# Designing a minibinder against a Vagococcus DNA repair methyltransferase

A phenylalanine on one of the target's strands offers a broad, greasy ring in an otherwise largely polar site, surrounded by histidines and acidic side chains. The target is methylated-DNA--[protein]-cysteine S-methyltransferase from Vagococcus, and the binder is a helical miniprotein of 77 residues. Nothing here is measured in the laboratory: structures and binding effects alike are computational predictions.

Target sequence: MYAEHLDVWGEFFLLVVDEIGVVFLGEEHRFENYRLSKSLKQPSWDEPEKIQFYKKSVYEYLEGVSKSIDLPISSVGKGTDFQEKVWQGLLAIPYSKTISYGELAESIGCPSSVRAVATAVGKNPLLLIRPCHRVIRSSGELGEYAGGCELKKRLLELEKI

Starting binder: MSRKERYRVMSEIFREFAAEVEPENFEEVWKAVKEAAKHPEIKAFFDRPELSEEEKKELRRKMRKRVRKLLKERGVL

The two are predicted to dock like this:
């Protein structure tokens, strides 16, 4: 696995990739929890040619050049069947659109599981790539975000929401 | 010192203290690292264009000292 730090508007993100695709994108301390839970080794650093393609795609989204981050996703980070169902539902949310946690639950055939859906959204290991920032409460409140509420606001502003 | 170099120092310090605590405290460790990085003594190192090897060791020593103090004050250590 290969890693590089990204500057996301003054916040430190960690991008981790393997030979298949993206393993993790998010905050450092969340990766350390994730790595231990999956029994993964520490990634290698200082190999920019191994990660440059992925880094460029993430920055193009953050700069407003691209509306999506179309990158392969590694199988090493596969969640439970329920988590994977929720995370696939996130990928279907269009740029500049939001849905509620309840609407997400309905869209994946689990309308009675809104709390469990919200928990799975919060455990998304691929921030930005799986657009969990596009899920808000039915009240219009932003809700929790793994990268912090301020970052969620900035992402919605980038997308002109 | 570049932003990439700053992130690496912060990441190294985070991993050292993360090894001393339970995973539920990793967020508090990371908060302490970010706070220590903003302290004037530490920021003075980060703001220099280059550091000697001795200055790099001193930066890490000062960061570790500050992070440990914060974590002890907050009951994490």
């Amino acid at each position: 696995m290969y890693a590089e730090h990204l500057d996301v508007w003054g916040e430190f993100f960690l991008l981790v990739v393997d030979e298949i695709g993206v393993v993790f994108l998010g905050e450092e301390h969340r990766f350390e929890n994730y790595r231990l839970s999956k029994s993964l080794k520490q990634p290698s650093w200082d190999e920019p040619e191994k990660i440059q393609f992925y880094k460029k795609s993430v920055y193009e989204y953050l700069e407003g050049v691209s509306k999506s981050i179309d990158l392969p996703i590694s199988s090493v980070g596969k969640g439970t069947d329920f988590q994977e169902k929720v995370w696939q539902g996130l990928l279907a949310i269009p740029y500049s659109k939001t849905i509620s946690y309840g609407e997400l639950a309905e869209s994946i055939g689990c309308p009675s599981s809104v709390r469990a859906v919200a928990t799975a959204v919060g455990k998304n290991p691929l921030l930005l790539i799986r657009p969990c920032h596009r899920v808000i409460r039915s009240s219009g409140e932003l809700g929790e975000y793994a990268g912090g509420c301020e970052l969620k606001k900035r992402l919605l502003e980038l997308e002109k929401i | 010192m570049s932003r990439k170099e700053r992130y690496r120092v912060m990441s190294e310090i985070f991993r050292e203290f993360a090894a001393e605590v339970e995973p539920e405290n990793f967020e508090e460790v990371w908060k302490a690292v970010k706070e220590a990085a903003k302290h004037p003594e530490i920021k003075a190192f980060f703001d220099r264009p280059e550091l000697s090897e001795e200055e790099k060791k001193e930066l890490r020593r000062k960061m570790r000292k500050r992070v440990r103090k914060l974590l002890k004050e907050r009951g994490v250590l």

That phenylalanine is the target's F12. It lies near the strand residues H5 and D7, while a neighbouring helical stretch presents E28, H29, E32, N33 and L36, and a loop supplies W45 and D46. The binder faces this surface with its first two helices. Each step makes one or more substitutions in the baseline, meaning the best design so far.

## Step 1. R3N/P23T/F26E

In the binder's first helix, R3 forms a salt bridge with target D7. In its second, P23 has a backbone hydrogen bond to target N33, and F26 rests against target E32, N33 and L36.

The R3N/P23T/F26E variant shows poorer predicted binding, and the baseline stands. No reliable pose emerges. Losing a charge pair could hurt, as could placing a carboxylate near target E32, but the three substitutions cannot be judged separately.

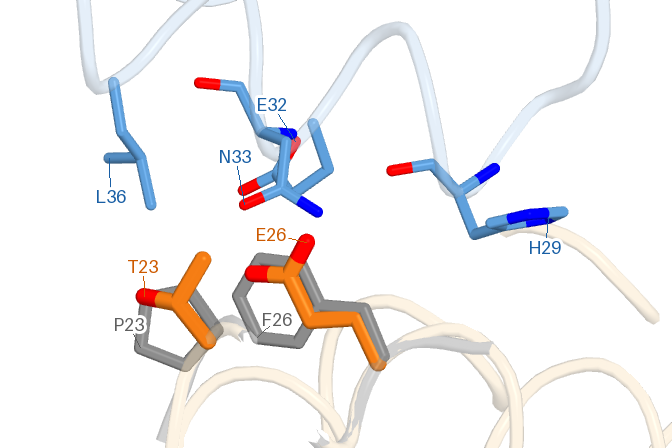
F26E and P23T near target H29, E32, N33 and L36, with the variant laid onto the earlier pose, old side chains in gray, new ones in orange and target residues in blue. Here and below, any dashes link polar atoms that lie close in one sampled model; the text counts only contacts that most of the models share.

## Step 2. F26M

Here binder F26 changes alone, its ring against target E32, N33 and L36 giving way to methionine.

With F26M, predicted binding comes out weaker than for the baseline, which is kept. The variant cannot be placed on the target with confidence. Methionine is hydrophobic but slender and flexible, so the position probably needs shape as well as greasiness.

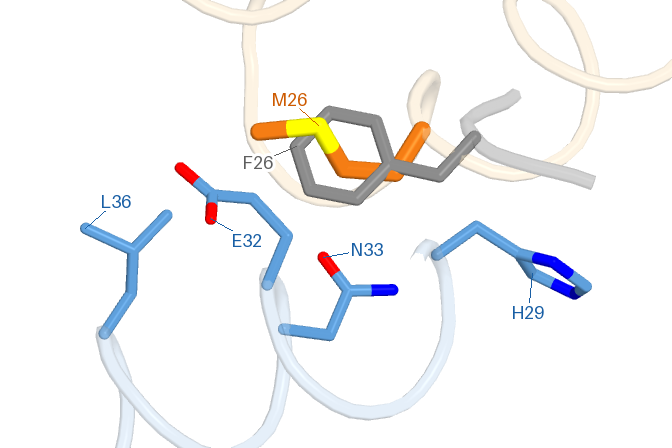
F26M beside target H29, E32, N33 and L36.

## Step 3. R3F/M10Y/F26Y

Three binder residues are replaced by aromatics: R3, paired with target D7; M10, lying against target F12; and F26, covering target E32, N33 and L36.

With R3F/M10Y/F26Y in place, predicted binding falls, and the set is dropped. The pose is uncertain. The lost positive charge, extra bulk beside target F12 or the added hydroxyl at position 26 could each be responsible.

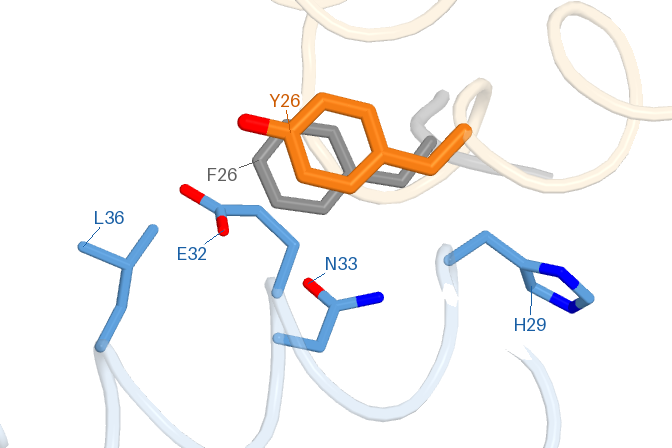
F26Y with target H29, E32, N33 and L36.

## Step 4. S11N

Binder S11, in the first helix, hydrogen-bonds to target E28. Asparagine keeps the position polar but lengthens it.

In terms of predicted binding, S11N is a step backward from the baseline, so serine stays. The model settles on no convincing arrangement. An amide can also donate a hydrogen bond, but it may lack the room or geometry to do so here.

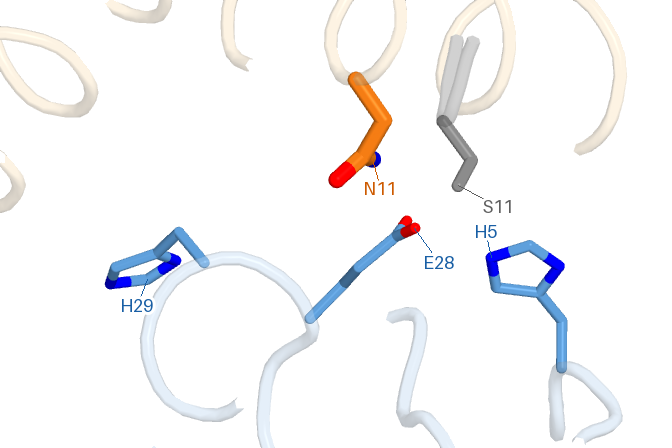
S11N among target H5, E28 and H29.

## Step 5. S11Y

The same serine, the partner of target E28, now becomes tyrosine, which carries its hydroxyl at the end of a ring.

The predicted affinity conferred by S11Y trails that of the baseline, and it is set aside. Again there is no dependable pose. Both replacements are larger than serine, which suggests a tight space suited to a short hydrogen-bond donor.

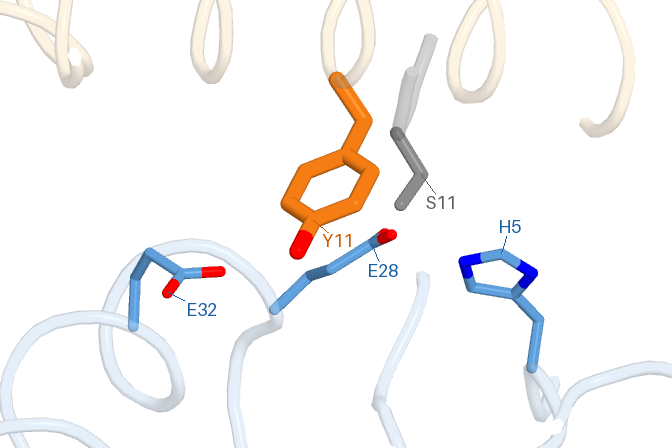
S11Y near target H5, E28 and E32.

## Step 6. Y7D/W30Y/K62R

Binder Y7, in the first helix, lies across target H5, D7 and F12. W30, in the second, meets target F12, E28 and H29. K62, in the fourth, has no steady partner on the target.

The Y7D/W30Y/K62R variant shows better predicted binding and becomes the baseline. Binder Y30 hydrogen-bonds to the backbone of target F12 while touching F12, E27 and H29. The new aspartate retains target H5 and F12, R62 makes no lasting contact, and binder R8 gains a hydrogen bond to the backbone of target W45. Tyrosine's combination of ring and hydroxyl is a plausible source of the gain, though no variant isolates it.

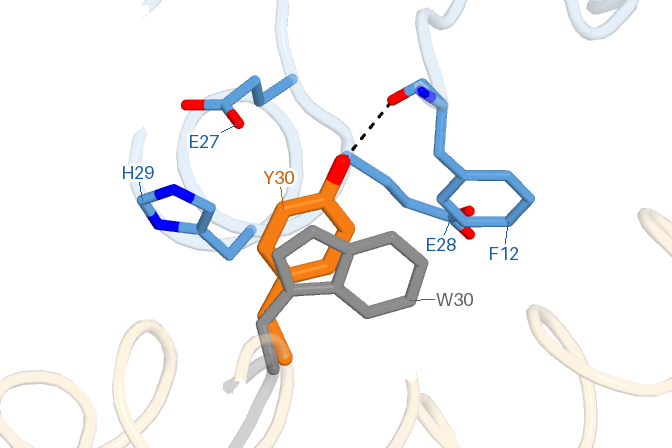
W30Y with target F12, E27, E28 and H29.

## Step 7. R8I

Binder R8 reaches from the first helix to a target loop, forming a salt bridge with D46 and a hydrogen bond to the W45 backbone.

With R8I, computed binding comes out weaker than for the baseline, so arginine remains. Isoleucine holds no steady contact with the target. It is short and nonpolar, and the loss likely reflects its inability to replace either interaction.

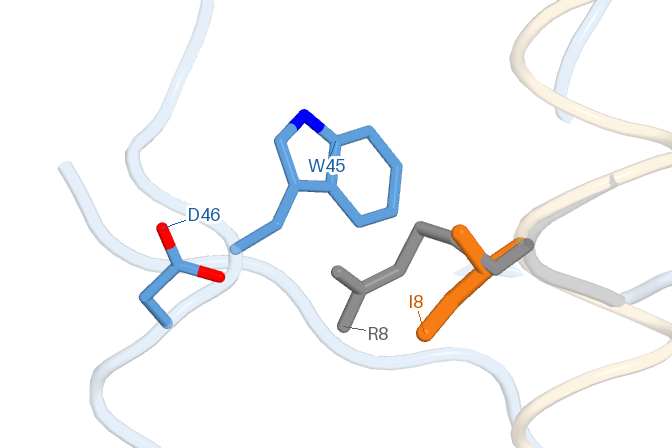
R8I opposite target W45 and D46.

## Step 8. F26D

Binder F26 still sits against target E32, N33 and L36. This substitution exchanges it for aspartate.

With F26D in place, predicted binding falls steeply, and the baseline is unchanged. No trustworthy complex is obtained. Aspartate removes the surface that covers L36 and brings negative charge close to E32. Together with the methionine result, this points to a preference for a large, flat, nonpolar side chain.

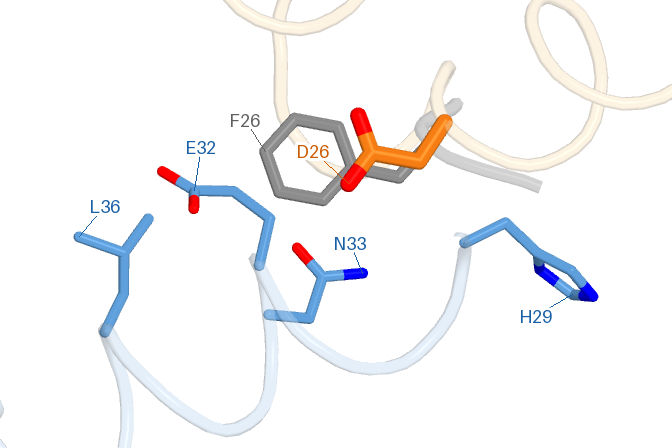
F26D facing target H29, E32, N33 and L36.

## Step 9. K4D

In the current baseline, binder K4 in the first helix forms a salt bridge with target E4. Aspartate reverses its charge.

In terms of modelled binding, K4D loses ground to the baseline and is discarded. Its placement on the target is unresolved. The likely cause is that an attraction becomes a repulsion between carboxylates.

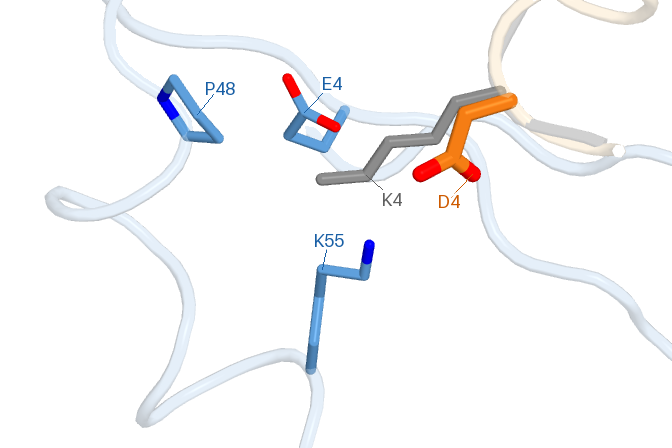
K4D with target E4, P48 and K55.

## Step 10. R3V

Binder R3 both leans against target D7 and pairs with its charge. Valine is short, branched and uncharged.

The expected affinity with R3V trails that of the baseline by a wide margin, so R3 is retained. The prediction offers no firm pose. Earlier variants changed this arginine only alongside other residues; this one isolates it and suggests that its reach and charge matter.

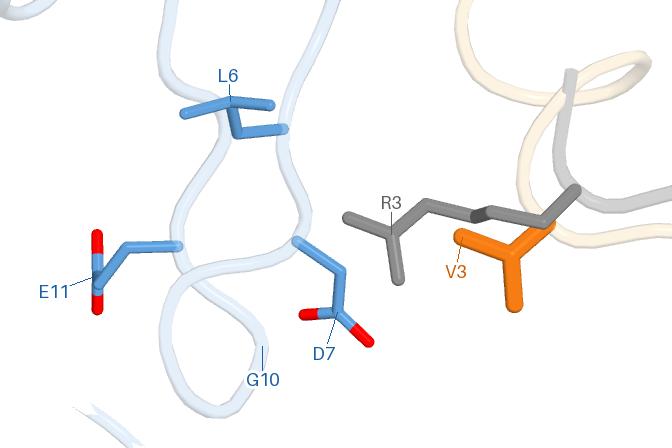
R3V near target L6, D7, G10 and E11.

## Step 11. R15P

Binder R15, within the first helix, forms a salt bridge with target E28 and lies against target W45.

The R15P variant shows far poorer predicted binding and goes no further. It has no well-defined position on the target. Proline removes the charge, and it also lacks the backbone NH that a helix needs for its hydrogen bonds. The loss may therefore reflect a distorted helix as much as missing contacts.

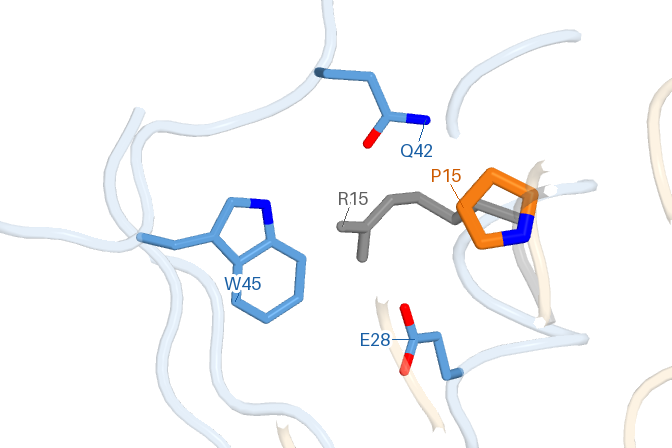
R15P near target E28, Q42 and W45, with the variant superimposed on the earlier pose.

## Step 12. D7F

The binder's D7, introduced in step 6, touches target H5 and F12. It now becomes phenylalanine.

With D7F, predicted binding comes out far stronger than for the baseline, and the variant takes its place. The ring spans target H5, D7 and F12. Binder S11 gains a hydrogen bond to target H5, while binder R8 loses its bond to the W45 backbone. Phenylalanine probably fills this aromatic patch better and removes a negative charge near the target's own D7. Step 6 may thus have improved despite its aspartate, a reminder that a successful set can carry a costly member.

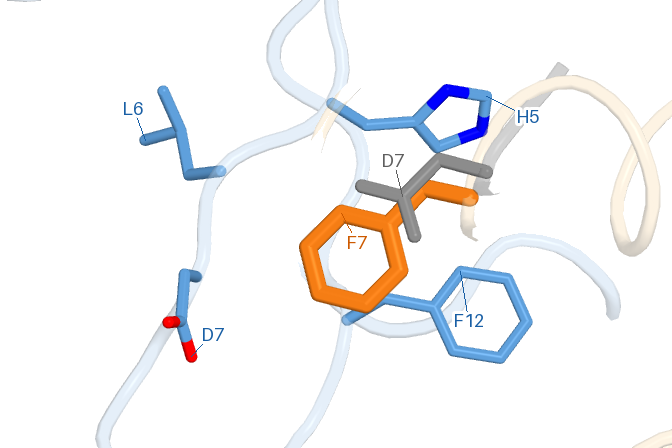
D7F against target H5, L6, D7 and F12.

## Step 13. H39N

Binder H39 sits in a loop and has no steady contact with the target. Asparagine is another polar residue.

With H39N in place, predicted binding stays about level, and the baseline keeps its histidine. Asparagine does not engage the target either, consistent with a mild change away from the interface.

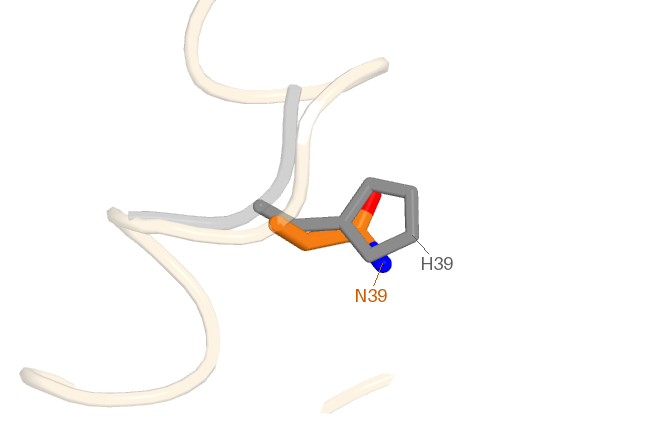
H39N, with no target residue close enough to draw.

## Step 14. F14Y

Binder F14, in the first helix, nestles against target E28, H29 and E32. Tyrosine adds only a hydroxyl.

In terms of predicted binding, F14Y is a large step backward, and phenylalanine stays. The pose shifts, leaving Y14 against target F12, E28 and H29. Binder F7 loses target H5, and binder S11 loses its hydrogen bonds to H5 and E28. New contacts, from binder R15 to target H5 and from binder P23 to target E32 and N33, evidently do not compensate. The original pose seems to have no room for the hydroxyl.

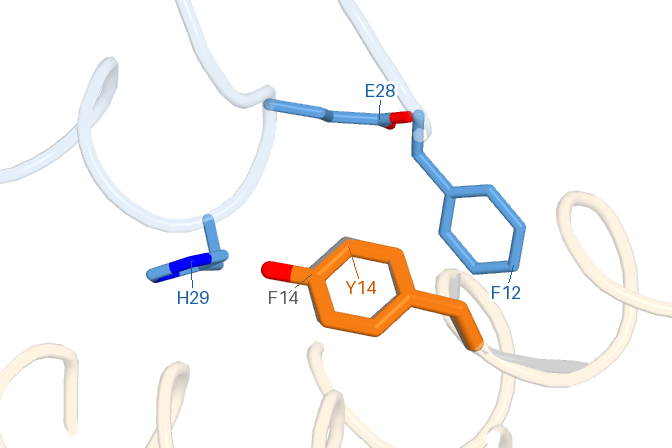
F14Y with target F12, E28 and H29, the old binder laid onto the new pose.

## Step 15. F7L/R8Q/Y30R

Binder F7 covers target H5, D7 and F12, and R8 pairs with target D46. Binder Y30 touches target F12, E27 and H29 and hydrogen-bonds to the F12 backbone.

The computed affinity of F7L/R8Q/Y30R lies far below that of the baseline, and none of the three is kept. No credible pose is found. Removing both rings from around target F12 along with a salt bridge could explain this, but the individual costs are unknown.

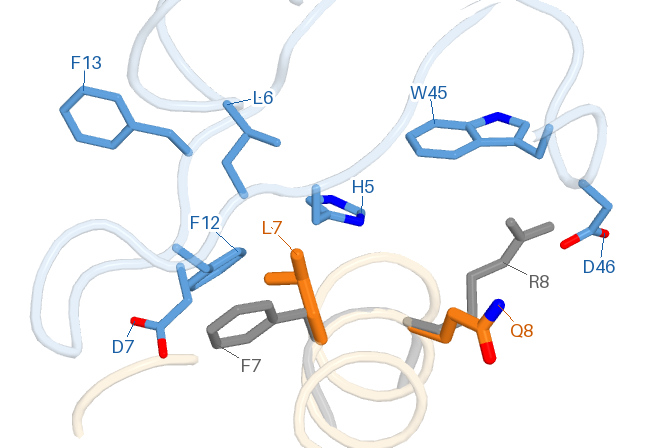
F7L and R8Q near target H5, D7, F12, W45 and D46, with the variant overlaid on the earlier pose.

## Step 16. R6Q

Binder R6 lies in the first helix but makes no persistent contact with the target. Glutamine removes its charge.

The R6Q variant shows better predicted binding and is adopted as the baseline. Q6 has no steady target partner either, so the contacts do not explain the gain.

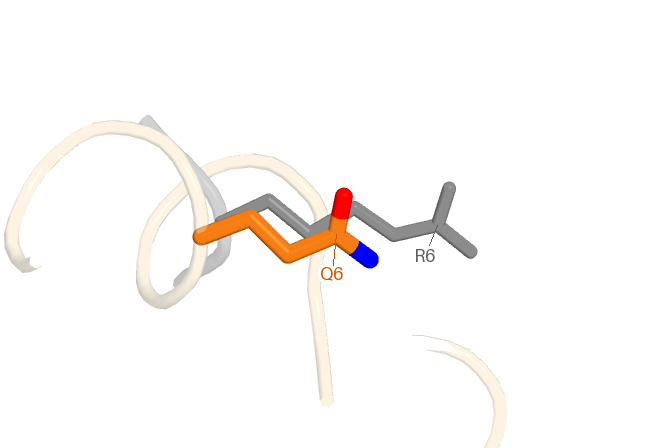
R6Q, with no target residue near enough to be shown.

## What the target wants

The best design overall carries R6Q/Y7F/W30Y/K62R relative to the start. Its predicted binding is far better than the starting binder's, and its interface is modelled with confidence.

Final binder: MSRKEQFRVMSEIFREFAAEVEPENFEEVYKAVKEAAKHPEIKAFFDRPELSEEEKKELRRRMRKRVRKLLKERGVL

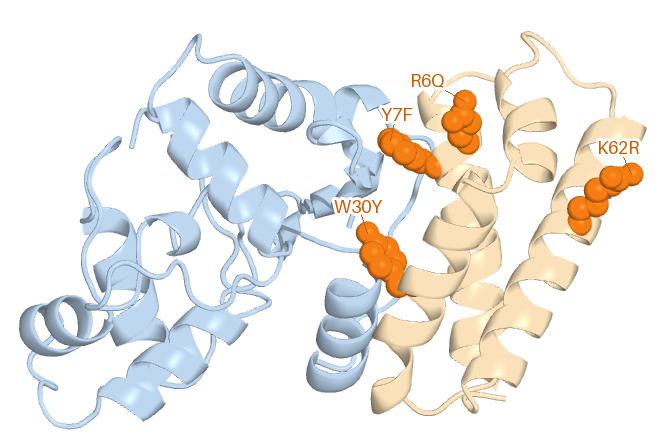
The final complex, with the target in pale blue, the binder in pale orange and the side chains that differ from the start as orange spheres.

The predictions favor a core of aromatic side chains. Around target F12, the binder presents F7, M10 and Y30. Phenylalanine at position 7 far outperforms aspartate, although it is never compared directly with the original tyrosine. Y30 adds a backbone hydrogen bond, but its benefit is seen only in combination. Against the target's helical stretch, the preference is for phenylalanine at binder positions 14 and 26, with a small hydrogen-bonding serine at position 11 beside target E28.

Around this core, the predictions favor long, positive side chains facing the target's acids: binder R3 with D7, R8 with D46 and R15 with E28. Binder K34 also pairs with target E11 in the final model, though it is untested, and lysine is preferred to aspartate at binder position 4.

They argue against acids at binder positions 4, 7 and 26, a flexible methionine at 26, added bulk at 11, a hydroxyl on the ring at 14, short nonpolar replacements for the arginines at 3 and 8, and proline at 15, inside the first helix.